Design review of a minibinder against the flagellar secretion chaperone FliS

The site on FliS, a flagellar secretion chaperone from Legionellaceae, posed a problem of mixed chemistry. Its largely helical surface set leucine, isoleucine, methionine and aromatic side chains among asparagine, glutamine and glutamate, so a binder had to cover nonpolar surface while accommodating polar groups that are costly to take out of water. The structures and binding effects described here came from computational prediction, not from measurement.

Target sequence: MRMKNLYSQISSQYKAIELQTRIETASPHELIDLLLQGARSHIATAQGNIQRNQIKEKGEHIGKAISIIEGLKMSLNHDKGGEIAENLLQLYDYVQQILLKANLKNDEDLLAQSNMLLAEVHQAWQAINSNAGNEL

Starting minibinder, 70 residues: SAEELRKRLEEILKKIKREDNTYEELEELGKELEELIKEMAKDPEVEPIEILAAVLQYVLALIRYFKKQQ

A model of the two together, with the target as the first chain:
């Protein structure tokens, strides 16, 4: 059930055939890694859009990042994850809030802050093994 | 030993959780944490989940700082 939800959310964000095949065979740890990578990529793209005054594209990428983070929040296993799951939820909530603010104000500094916070967690996520990831 | 590393981690996390940290102080504590994590990653008794937990406490401290600036 949890893996099915992650698969569905990643599929809705990524439609390329090559990526779709990887998603269908990925472990829960790999799926969360892909989601974190995707959210960070959209935030970085939105930063570039602000720099080039591409406001429509900026809004589209921030929206996709918010949707990916919603999927990460919905994937949390609060029963097994305990304090780590609660702390991830607090992080994800904050990042969504500042992404909304950045979108409203075209604030590149808030995008950089959100990307830095996600990068810290993403790098630590990559350090854990897939069995531990299944329980978070 | 992993016990020694965990005691050092507890000391760093205590400083990270102080309410009066400046951004510069949090940045320095982040560097100390990074160095300790490198040592923890080499120790087979340290579970990788302990590293994630520590990083999350640091990230939440950054978030608390950022919220105070809003």
């Amino acid at each position: 059930m949890r893996m099915k939800n992650l698969y569905s959310q990643i599929s809705s964000q990524y439609k390329a055939i090559e990526l779709q095949t990887r998603i269908e065979t990925a472990s829960p740890h790999e799926l969360i890694d892909l989601l974190l990578q995707g959210a960070r990529s959209h935030i970085a793209t939105a930063q570039g859009n602000i720099q080039r005054n591409q406001i429509k594209e900026k809004g589209e990428h921030i929206g996709k990042a918010i949707s990916i983070i919603e999927g990460l929040k919905m994937s949390l296993n609060h029963d097994k994850g305990g304090e780590i799951a609660e702390n991830l939820l607090q992080l994800y909530d904050y990042v969504q809030q500042i992404l909304l603010k950045a979108n409203l104000k075209n604030d590149e500094d808030l995008l950089a802050q959100s990307n830095m916070l996600l990068a810290e967690v993403h790098q630590a996520w990559q350090a854990i093994n897939s069995n531990a990831g299944n329980e978070l | 030993s992993a016990e020694e590393l965990r005691k050092r981690l507890e000391e760093i996390l205590k400083k990270i959780k102080r309410e009066d940290n400046t951004y510069e102080e949090l940045e320095e504590l982040g560097k100390e944490l990074e160095e300790l994590i490198k040592e923890m990653a080499k120790d087979p008794e340290v579970e990788p989940i302990e590293i994630l937990a520590a990083v999350l406490q640091y990230v939440l401290a950054l978030i608390r700082y950022f919220k105070k600036q809003q």

The starting binder met the site with its third helix. At one end, binder P48, I49, L52 and A53 gathered around target I84, W125, I128 and L136. In the middle, binder V55, L56, V59 and L60 faced a stretch including target N87, L88, Q90, L91 and E120. At the other end, binder L62, I63, F66 and K67 met target Y94, Q113, M116 and L117. Each design was made from, and compared with, the best one so far, called the baseline.

The first design, P48->V/F66->W, ranked far worse than the start. Binder V48 kept proline's contact with target I128 and added A127, while binder W66 retained target Q113, M116 and L117 and reached Y94. Binder L62, however, lost target M116. These contacts did not explain so large a drop, and neither replacement could be blamed separately.

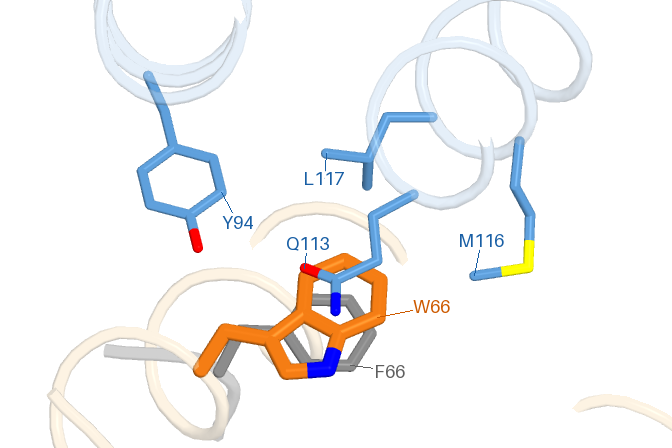
Binder F66->W beside target Y94, Q113, M116 and L117, with the old side chain gray, the new one orange and target residues blue. In every panel, a dashed line is a polar contact in that particular model; the text follows the consensus of the predictions, so the two can differ.

L56->F/L60->I ranked far lower than the baseline. Binder L56 had rested against target I84, N87 and L88, and binder L60 against N87 and Q90, but the altered binder could not be placed reliably. A bulky ring or a beta-branched side chain may have disturbed the fit of the helix, though the pairing left the cause open.

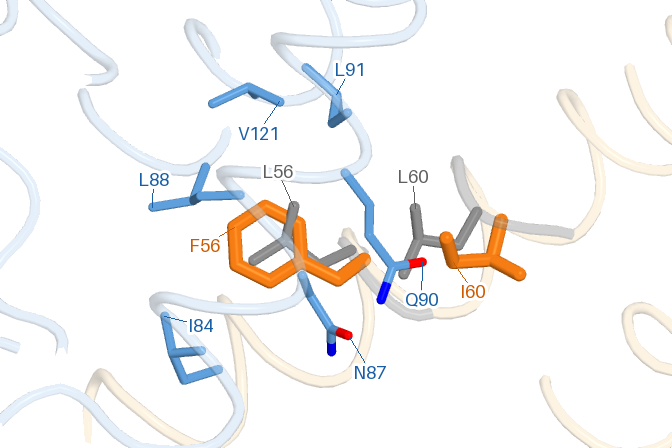
Binder L56->F/L60->I with target I84, N87, L88, Q90, L91 and V121.

With I49->L, the binder was predicted to bind more tightly, and this became the baseline. Leucine preserved the contacts with target I84 and L136 and added A132, although binder Q70 lost its hydrogen bond to target Y94. Moving the branch one carbon outward plausibly fitted this nonpolar patch better, and leucine also tends to suit helices better than isoleucine.

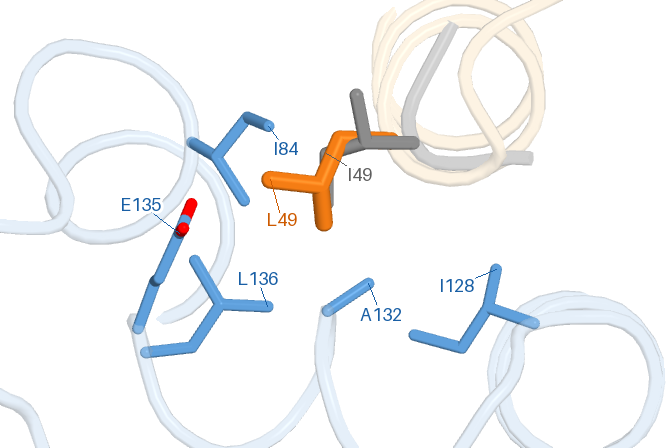
Binder I49->L among target I84, I128, A132, E135 and L136.

E34->R, on the binder's second helix, ranked about the same and was not kept. The glutamate had no consistent partner on the target, whereas arginine formed a salt bridge with target E120. Binder L49, I51 and Y58 also gained contacts with target E135, I128 and E120, respectively. The cost of desolvating the charges may have offset their attraction.

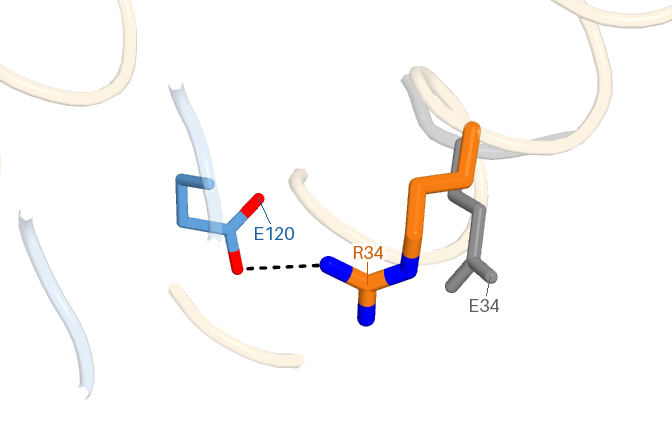
Binder E34->R and target E120.

F66->N was predicted to bind much more weakly. In the baseline, the ring near the end of the third helix lay against target Q113 and M116, while asparagine offered only a hydrogen bond to Q113. That bond apparently could not compensate for losing a broad nonpolar contact with the methionine.

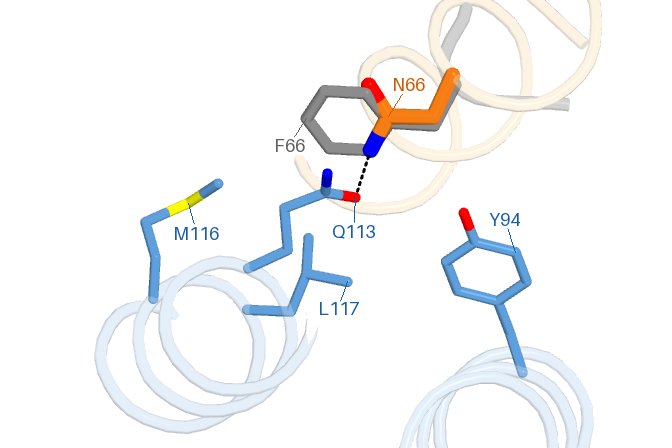
Binder F66->N near target Y94, Q113, M116 and L117.

The design carrying L56->W ranked far worse. Leucine had sat among target I84, N87 and L88 in the middle of the interface, and with tryptophan no dependable binding arrangement emerged. Limited room was a likely explanation, consistent with the earlier design that included phenylalanine here.

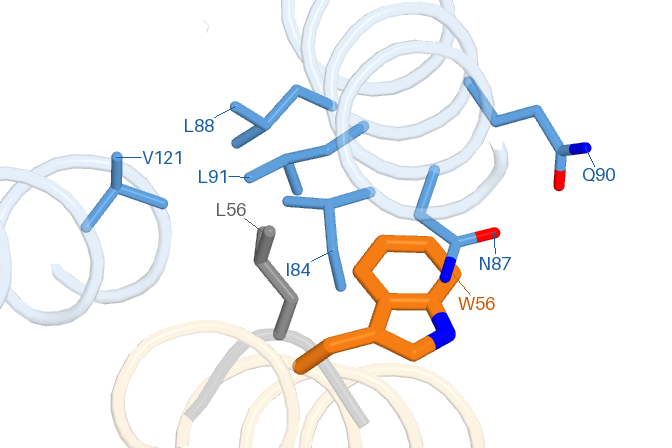
Binder L56->W with target I84, N87, L88, Q90, L91 and V121.

F66->R ranked far lower than the baseline. Arginine lay along target Q113 and hydrogen-bonded to it, but gave up the ring's contact with target M116. As with asparagine, engaging the glutamine seemed a poor exchange for covering the methionine, even with a much longer side chain.

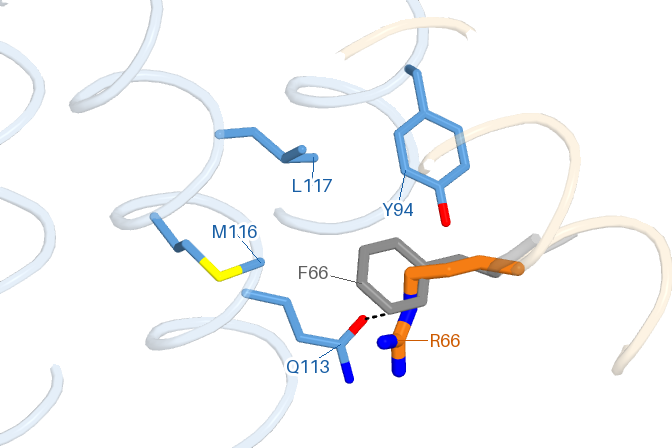
Binder F66->R beside target Y94, Q113, M116 and L117.

L60->D was predicted to bind more weakly. Leucine had leaned on target N87 and Q90, whereas aspartate held no lasting contact. Binder L49, L56 and I63 lost target A132, N87 and L91, respectively, although binder Y23, Y58 and F66 gained contacts. Despite the polar neighbors, a short, charged side chain seemed to lack the reach and nonpolar surface useful here.

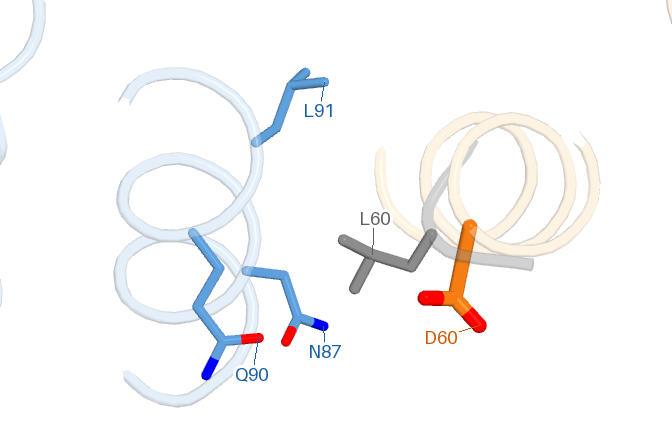
Binder L60->D with target N87, Q90 and L91.

L52->F left the ranking essentially unchanged, so leucine stayed. The ring kept target I84 and W125, gave up I128, and reached L88, V121, A124 and L136. Binder V59 and L60 gained nonpolar contacts, while binder V55 lost target E120. This pocket appeared to have room for an aromatic ring, but the wider contact brought no clear predicted benefit.

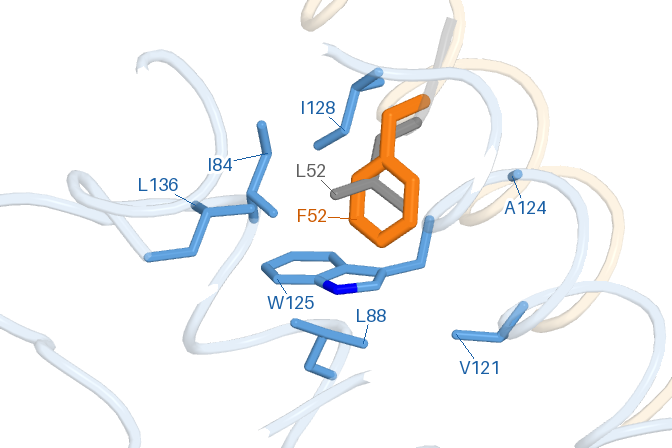
Binder L52->F among target I84, L88, V121, A124, W125, I128 and L136.

The replacement L49->E ranked far worse. Where leucine had nestled against target I84, A132 and L136, glutamate only grazed I84 and A132. Binder F66 gained target L117 at the opposite end, but the likely cost of placing a carboxylate on a hydrophobic patch, near the target's acidic E135, was greater.

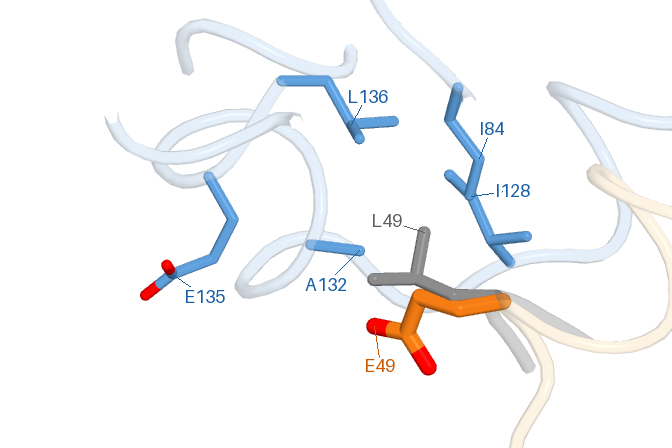
Binder L49->E near target I84, I128, A132, E135 and L136.

L52->K/I63->L ranked far lower. Binder L52 had contacted target I84, W125 and I128, and binder I63 had contacted L91, Y94 and L117; afterward, the binder's position was uncertain. Burying lysine's charge in a nonpolar pocket was a plausible cause, but the changed branching at position 63 could not be excluded.

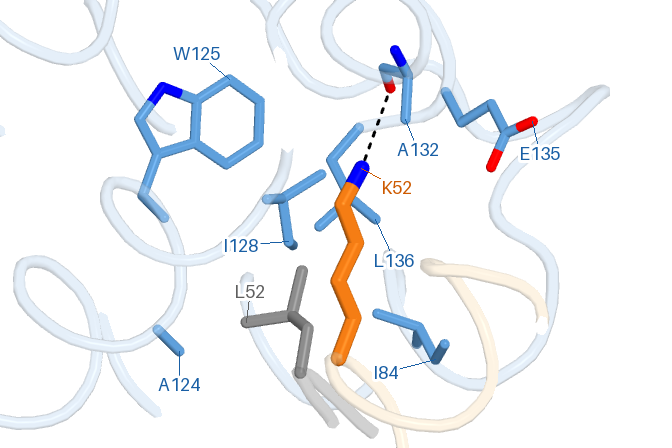
Binder L52->K with target I84, A124, W125, I128, A132, E135 and L136.

With F66->V, the binder was predicted to bind far more weakly. The model gave no trustworthy placement to compare with the ring's contacts at target Q113 and M116. Hydrophobicity alone therefore seemed insufficient here, perhaps because valine was too short to span that surface and less comfortable in a helix.

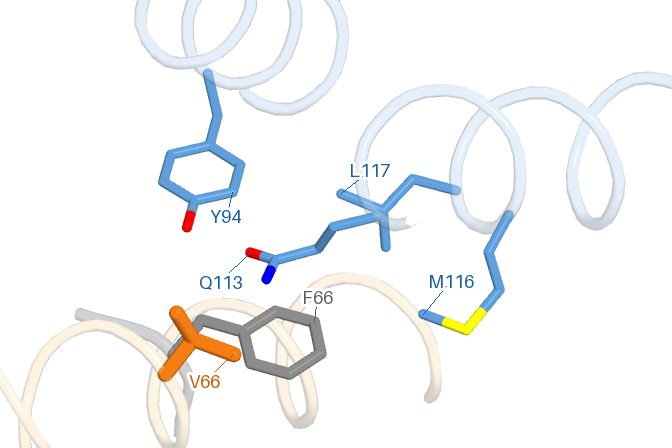
Binder F66->V alongside target Y94, Q113, M116 and L117.

L60->H ranked far worse than the baseline. Histidine kept target Q90 but not N87. Binder L49 exchanged target A132 for E135 and binder L62 lost target M116, while binder I51 and Y58 gained contacts. The polar ring may have covered this surface less well than leucine, though the contacts did not explain why the drop exceeded aspartate's.

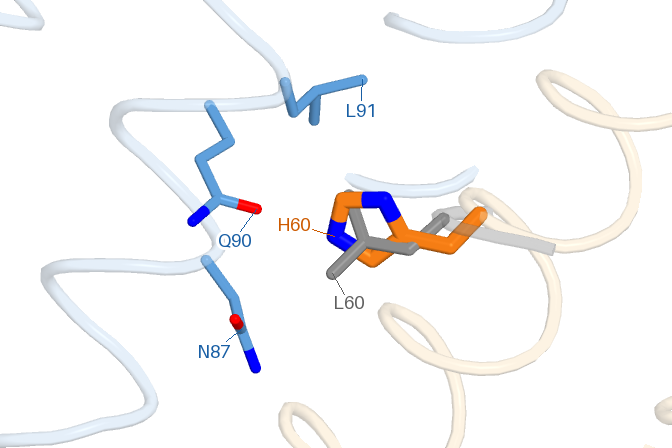
Binder L60->H beside target N87, Q90 and L91.

E34->R/L60->F ranked higher, and both replacements entered the baseline. Binder R34 again formed a salt bridge with target E120, and binder F60 kept target N87 and Q90 while extending to L91. Binder Y23, I51 and Y58 picked up target M116, I128 and E120, respectively; binder L49 lost target A132, and binder L56 lost I84 and N87. Because E34->R alone had made little difference, the gain probably came from phenylalanine's larger nonpolar surface, by itself or together with the arginine. L60->F was never tried alone.

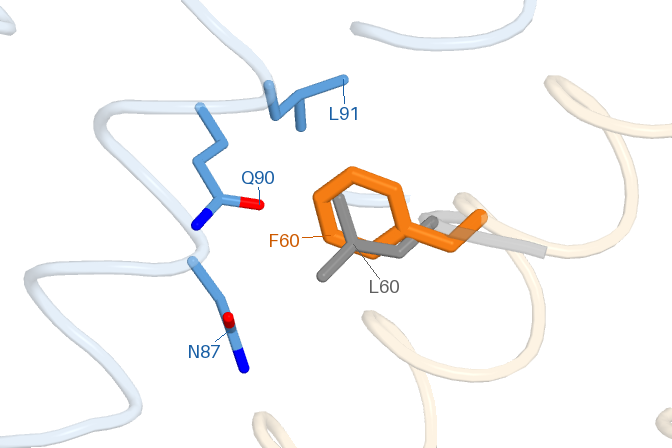
Binder L60->F with target N87, Q90 and L91.

I37->V/V59->A ranked about level with this baseline and was not carried forward. On the binder's second helix, either side chain at position 37 merely brushed target A127. Binder V59 had sat against target L91 and E120, whereas alanine made only glancing contact with L91 and L117. Trimming both side chains was tolerated, suggesting that their extra bulk contributed little.

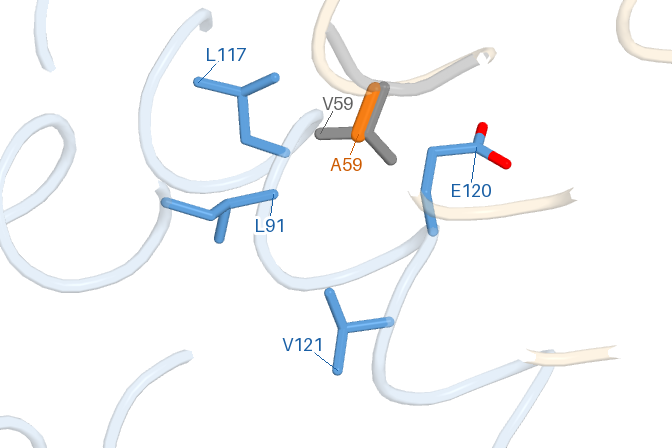
Binder V59->A near target L91, L117, E120 and V121.

I51->K was predicted to bind much more weakly. Isoleucine had covered target I128, a loop residue, while lysine only skimmed A127. Binder L49 regained target A132, but that did not rescue the design. Lost nonpolar contact or an awkwardly placed charge may have been responsible, although earlier baselines had managed without this I128 contact.

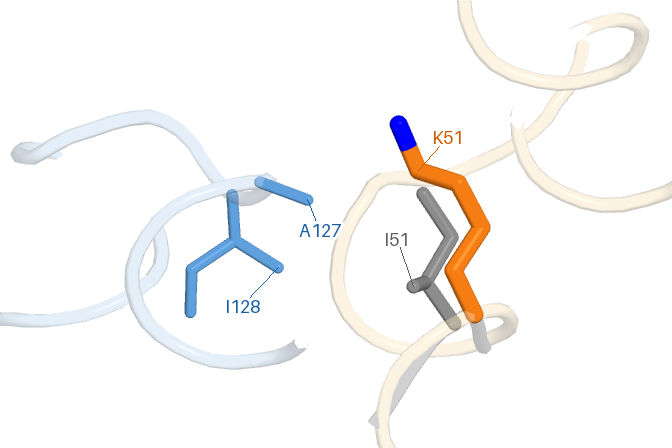
Binder I51->K beside target A127 and I128.

The best design overall carried E34->R/I49->L/L60->F. It ranked far better than the start, and its interface was predicted with confidence.

Final sequence: SAEELRKRLEEILKKIKREDNTYEELEELGKELRELIKEMAKDPEVEPLEILAAVLQYVFALIRYFKKQQ

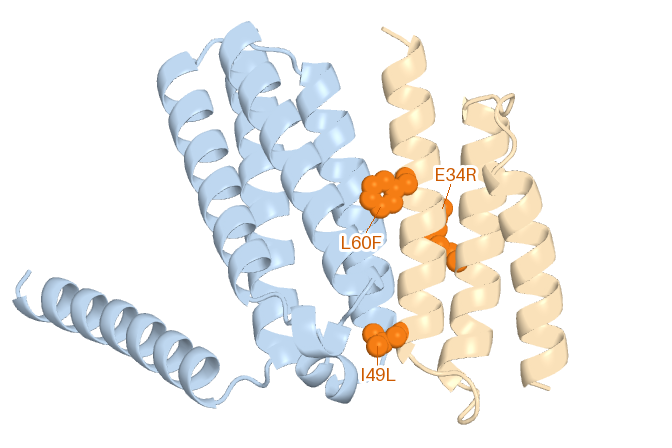
The whole final complex, with the target pale blue, the binder pale orange and the side chains changed by E34->R/I49->L/L60->F as orange spheres.

Taken together, the predictions favored a mostly nonpolar face on the binder's third helix, with side chains sized to each part of the site. They favored leucine at binder position 49 against target I84 and L136, leucine or phenylalanine at 52 against target I84 and W125, and leucine at 56 against target L88. Isoleucine was preferred to lysine at 51, beside target I128. Phenylalanine was favored at 66, over target Q113, M116 and L117, and at 60, reaching target L91, where it was accompanied by binder R34 paired with target E120. Binder positions 37 and 59 tolerated smaller residues, while 48 and 63 were never varied alone. The predictions disfavored glutamate at 49, tryptophan at 56, aspartate or histidine at 60, asparagine, arginine or valine at 66, and possibly lysine at 52. At position 66, a new hydrogen bond never made up for the loss of the ring.